The target is a ribbon-helix-helix domain-containing protein from Alphaproteobacteria.

Target sequence: MSRERKHSLAIAGHRTSVSLEEPFWAALKVIAAQERRTLAALVADVDSHRGEANLSSALRLHVLAHYQRLAGRG

Starting nanobody, numbered sequentially along the chain: QVQLQESGGGLVQPGGSLRLSCAASGSSISTYVLGWYRQAPGKQRELVAAIDPIGFTEYADSVKGRFTISRDNAKNTVYLQMNSLKPEDTAVYYCTALDILKASFYWGQGTQVTVSS

All structures and effects described here are a model's predictions, unverified by experiment.

Problem: Does F56->Y push the binder's predicted affinity up or down?

Solution: Neither, it seems, so the starting design remains the baseline. Both rings rest against target Q34 from CDR2, and the added hydroxyl finds no new partner.

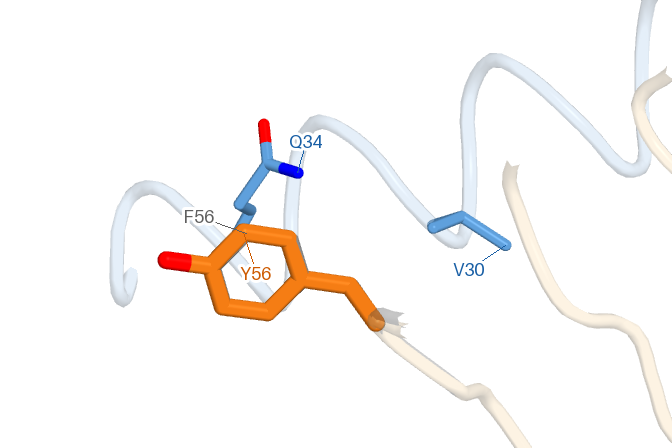
F56->Y near target V30 and Q34, with the old side chain gray, the new one orange and the target's residues blue. Dashes in these pictures mark polar contacts in a single prediction; the text counts only contacts that most of the models share.

Problem: Is E58->V a help, a hindrance or neither for predicted binding?

Solution: A help, and it enters the baseline. Both side chains touch target K29 and V30 from CDR2, but the glutamate forms no salt bridge with the lysine. A small hydrophobic group probably suits V30 and the carbon stem of K29 better than a partly buried charge does.

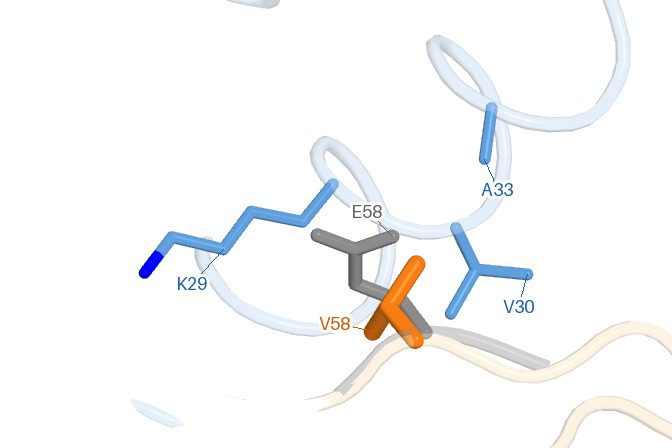
E58->V near target K29, V30 and A33.

Problem: True or false: F56->L/V58->N is predicted to outperform the baseline.

Solution: False, it underperforms and is dropped. L56 still meets target Q34, and N58 still meets K29 and V30, while binder F105 loses touch with target S2. Putting a polar amide beside V30 may be the cost, but the two substitutions cannot be separated here.

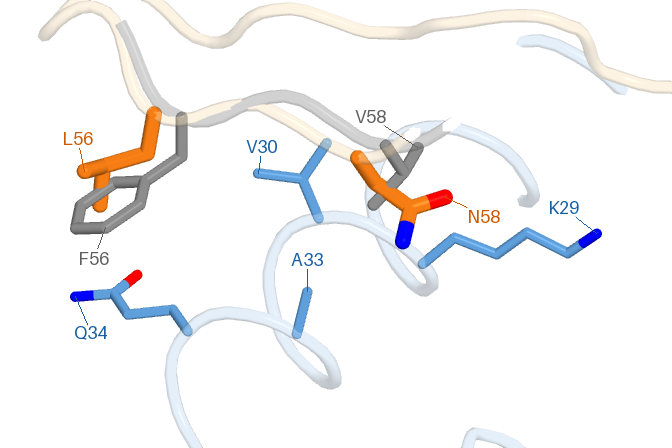
F56->L/V58->N near target K29, V30 and Q34.

Problem: Does the F105->H variant lose predicted affinity?

Solution: No, affinity is roughly preserved, and the baseline stands. In CDR3, histidine keeps the contacts with target E21 and P23 but gives up S2 and F24. Those two seem to add little at this position.

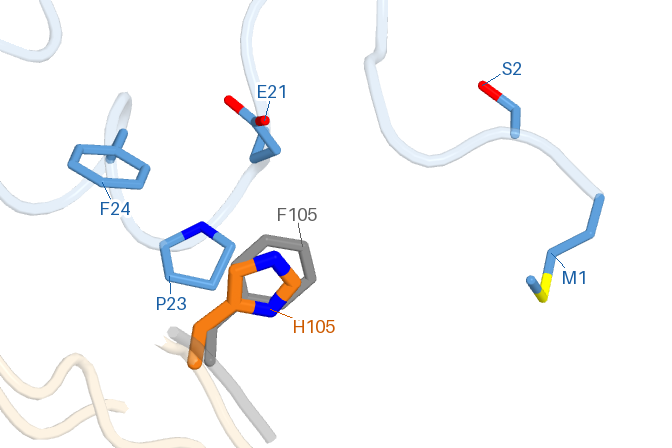
F105->H near target S2, E21, P23 and F24.

Problem: How would L98->S/I100->M/F105->P change the modelled interaction?

Solution: It would weaken it greatly, so the baseline is kept. In CDR3, L98 covers target P23 and F24, whereas serine only grazes P23. P105 retains just P23. M100 reaches beyond Y67 to P23, F24 and V63, but binder D52 loses its hydrogen bond to target Y67 amid other shifts. Stripping large side chains from the hydrophobic P23/F24 patch is a plausible cause, though no single substitution can be blamed.

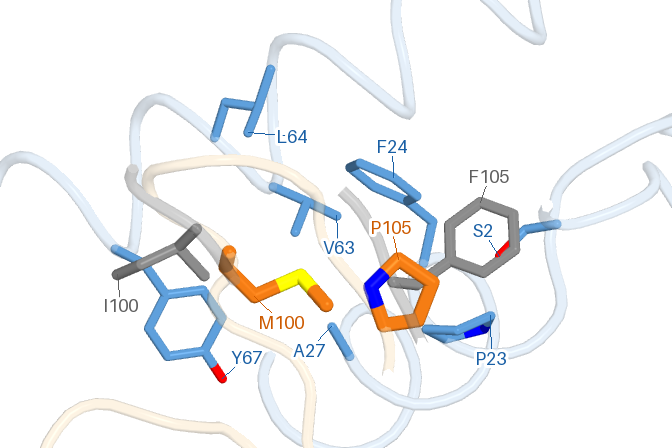
I100->M/F105->P near target P23, F24, V63 and Y67.

Problem: Which way does P53->F/I100->L move predicted affinity?

Solution: Up, and both join the baseline. In CDR2, proline touches only target Y67, while phenylalanine extends along that helix to L70 and A71. Its neighbor, binder I54, also picks up L70. L100 stays on target Y67 and makes a backbone hydrogen bond to Q68. Broader hydrophobic coverage of the helix probably helps, although the credit belongs to the pair.

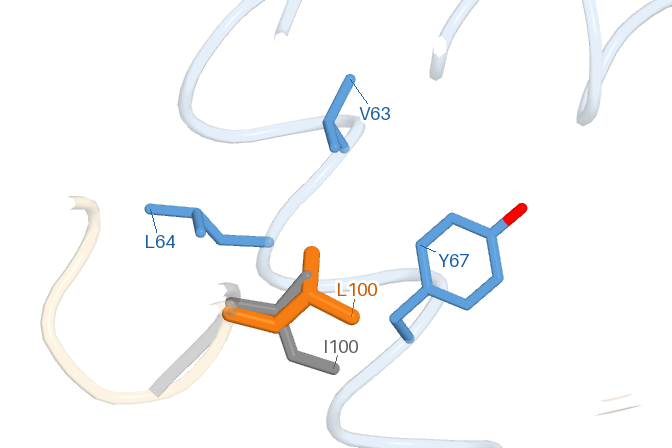
I100->L near target V63, L64 and Y67.

Problem: What is your verdict on A50->L/L101->V for predicted binding: help, hindrance or neither?

Solution: A major hindrance, and it is discarded. A50 in CDR2 lies lightly against target A26 and V30, and leucine presses on both. V101 loses a faint contact with target Q68. Binder F56 gains target V30 and A33, but binder V33 leaves A27 and V58 leaves K29. The extra bulk at 50 may be wedging its neighbors away from the helix.

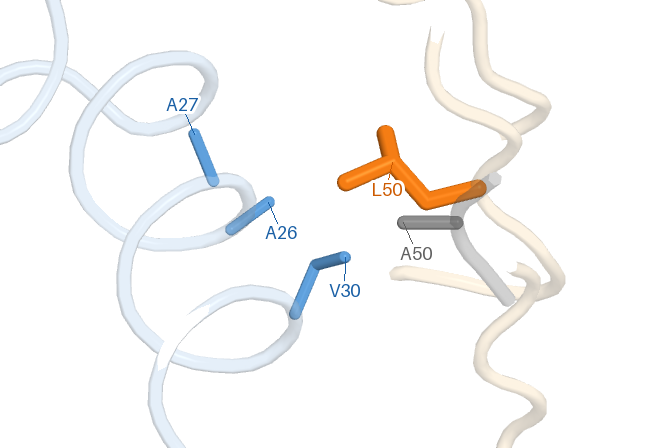
A50->L near target A26, A27 and V30.

Problem: True or false: D52->G/I54->L/F105->L would beat the baseline in modelled binding.

Solution: False, it falls far short and is set aside. D52 in CDR2 sits against target V30 and Y67 and hydrogen-bonds to the tyrosine, which glycine has no side chain to do. L54 loosens the contact with target L70, and binder F53 slips off A71. L105 keeps target E21 and P23 and adds S2. The damage seems to center on CDR2, with the missing hydrogen bond a likely contributor.

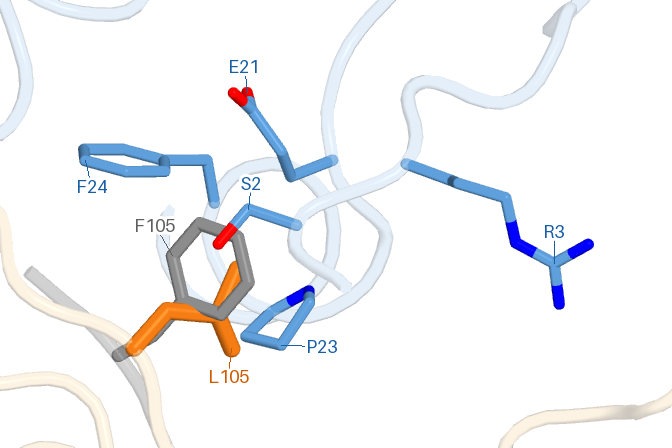
F105->L near target S2, E21, P23 and F24.

Problem: Does A50->G cost the binder predicted affinity?

Solution: Yes, a great deal, so alanine stays. Only a light touch on target A26 disappears, which hardly explains so large a drop. The methyl group may fill a small gap, or glycine may make the binder's backbone too flexible.

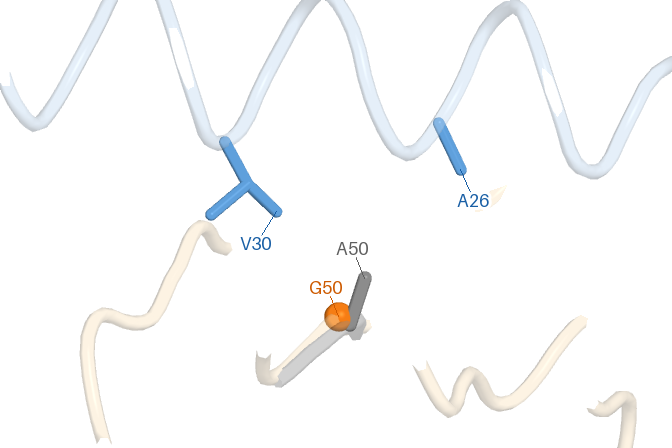
A50->G near target A26 and V30.

Problem: What would Y32->L/F56->Y/V58->D do to the predicted interaction?

Solution: It would weaken it severely, and the baseline holds. The model cannot place this variant reliably, so its contacts are unknown. Y32 in CDR1 has no consistent target contact in the baseline, and F56->Y was harmless alone. Returning an acid to the site beside target V30 is a reasonable suspect, though Y32 could matter for loop shape.

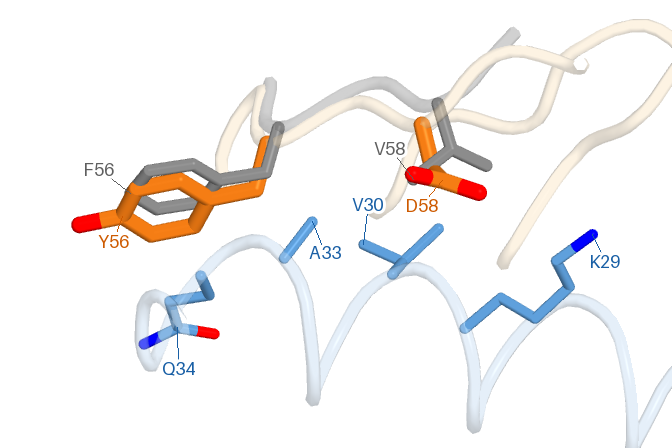
F56->Y/V58->D near target K29, V30 and Q34.

Problem: In your opinion, does F53->I/L98->E/F105->Y raise or lower predicted affinity?

Solution: It lowers it sharply and is rejected, with no trustworthy binding arrangement emerging. Judging from the baseline, the variant removes the ring lying on target Y67, L70 and A71. It also brings a charge to hydrophobic P23 and F24, near acidic E21 and E22. Either could hurt, and the role of Y105 is unresolved.

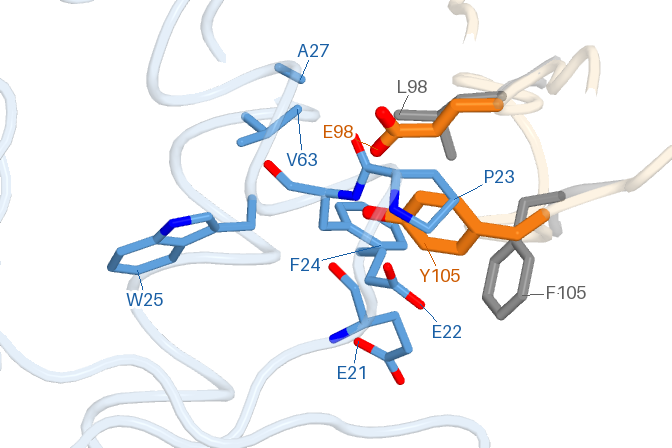
L98->E/F105->Y laid onto the earlier design's pose, near target E21, E22, P23 and F24.

Problem: Would you expect D52->E to help binding, hinder it or do neither?

Solution: It is predicted to hinder it badly, so D52 stays. The model no longer settles on a clear complex. Glutamate keeps the charge but is one carbon longer, which suggests that fitting against target V30 while hydrogen-bonding to Y67 depends on aspartate's short reach.

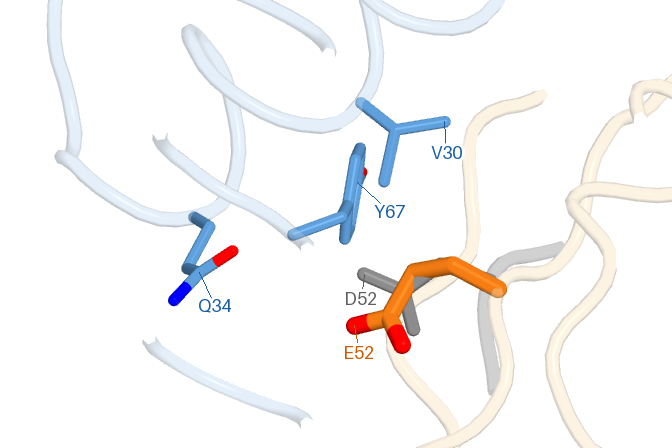
D52->E near target V30, Q34 and Y67.

Problem: True or false: F56->M/L100->V/F105->H is expected to bind better than the baseline.

Solution: False, the two roughly tie, and the baseline is unchanged. M56 adds target V30 and A33 to Q34, and H105 adds S2 to E21 and P23. V100 preserves both the contact with target Y67 and the backbone bond to Q68. Extra contacts evidently need not bring a gain.

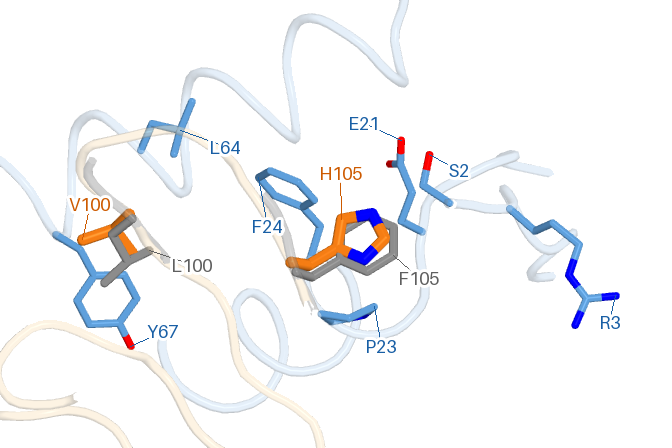
L100->V/F105->H near target S2, E21, P23 and Y67.

Problem: Does the V33->L/F56->G/L100->F variant lose modelled affinity?

Solution: No, it gains affinity and becomes the baseline. F100 spreads over target V63 and L64 as well as Y67, keeping the backbone bond to Q68. In CDR1, L33 holds target A27 and trades Y67 for A26. G56 only brushes target V30 and Q34, so a ring is dispensable there in this combination. Fuller packing of hydrophobic surface may explain the gain, but none of the three is tested alone.

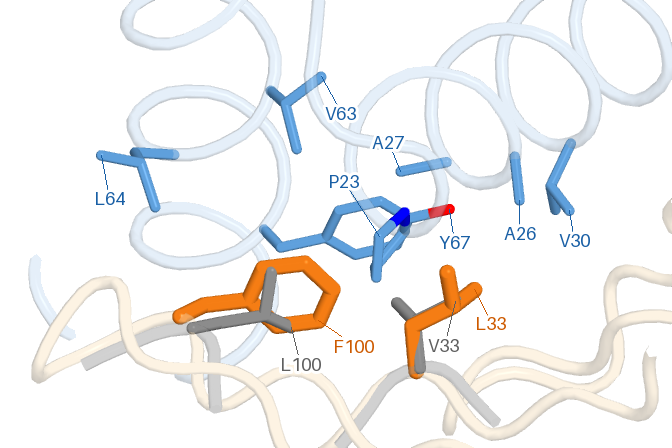
V33->L/L100->F near target A26, A27, V63, L64 and Y67.

Problem: How would A50->I alter the computed interaction?

Solution: It would weaken it, and A50 is retained. Isoleucine contacts target A26 and V30 more fully, but binder L33 loses A26. This echoes the leucine variant. With glycine also faring poorly, the space appears to suit a methyl group.

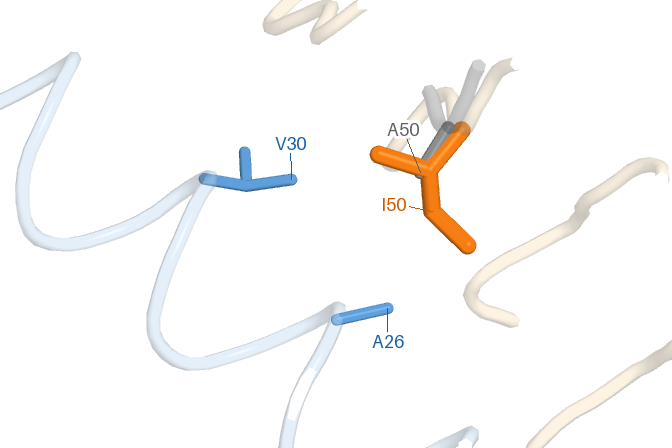
A50->I near target A26 and V30.

Problem: Does L33->F/A50->H/F100->G send predicted affinity up or down?

Solution: Far down, and it is not kept. With no dependable model of the complex, the reasons must be inferred from the baseline. Two rings may crowd the space around target A26, while glycine removes the side chain covering V63, L64 and Y67.

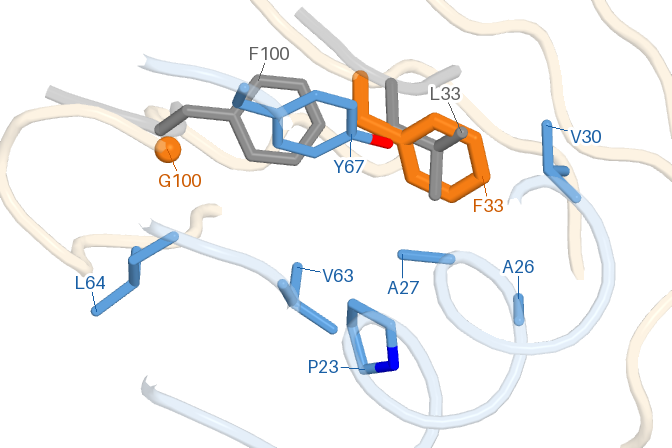
L33->F/F100->G near target A26, A27, V63, L64 and Y67.

The best design overall carries V33->L/P53->F/F56->G/E58->V/I100->F. It is predicted to bind far better than the start, with a confidently modelled interface.

Final sequence: QVQLQESGGGLVQPGGSLRLSCAASGSSISTYLLGWYRQAPGKQRELVAAIDFIGGTVYADSVKGRFTISRDNAKNTVYLQMNSLKPEDTAVYYCTALDFLKASFYWGQGTQVTVSS

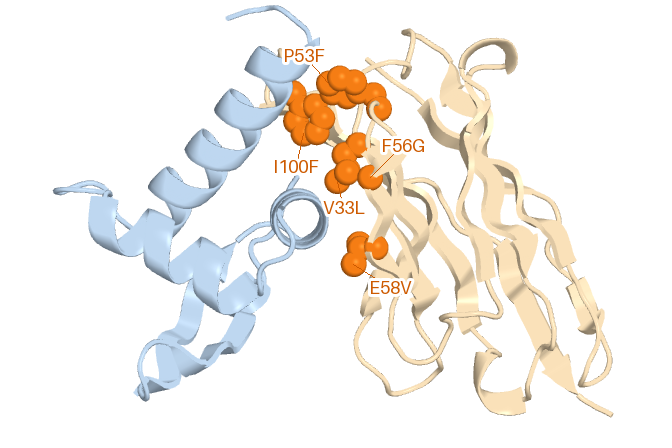
The whole final complex, with the target pale blue, the binder pale orange and the side chains that differ from the start as orange spheres.

The predictions favor hydrophobic coverage of two helical stretches of the target. Along the first, binder L98 covers P23 and F24, L33 meets A26 and A27, and V58 lies against K29 and V30. Along the second, the aromatic rings of binder F100 and F53 span V63, L64, Y67, L70 and A71, although both arrived alongside other substitutions.

Polar contacts complete the fit. Binder D52 hydrogen-bonds to target Y67, and the backbone of F100 to Q68. Framework Y37 and R45, never varied, hold target E22 by a hydrogen bond and a salt bridge.

The predictions also favor keeping alanine at binder position 50 and aspartate at 52, where even small changes are costly, while 56 and 105 are more forgiving. They argue against acidic or polar side chains at 58 and 98, though mostly on evidence from combined substitutions, and against added bulk that wins a contact by displacing its neighbors.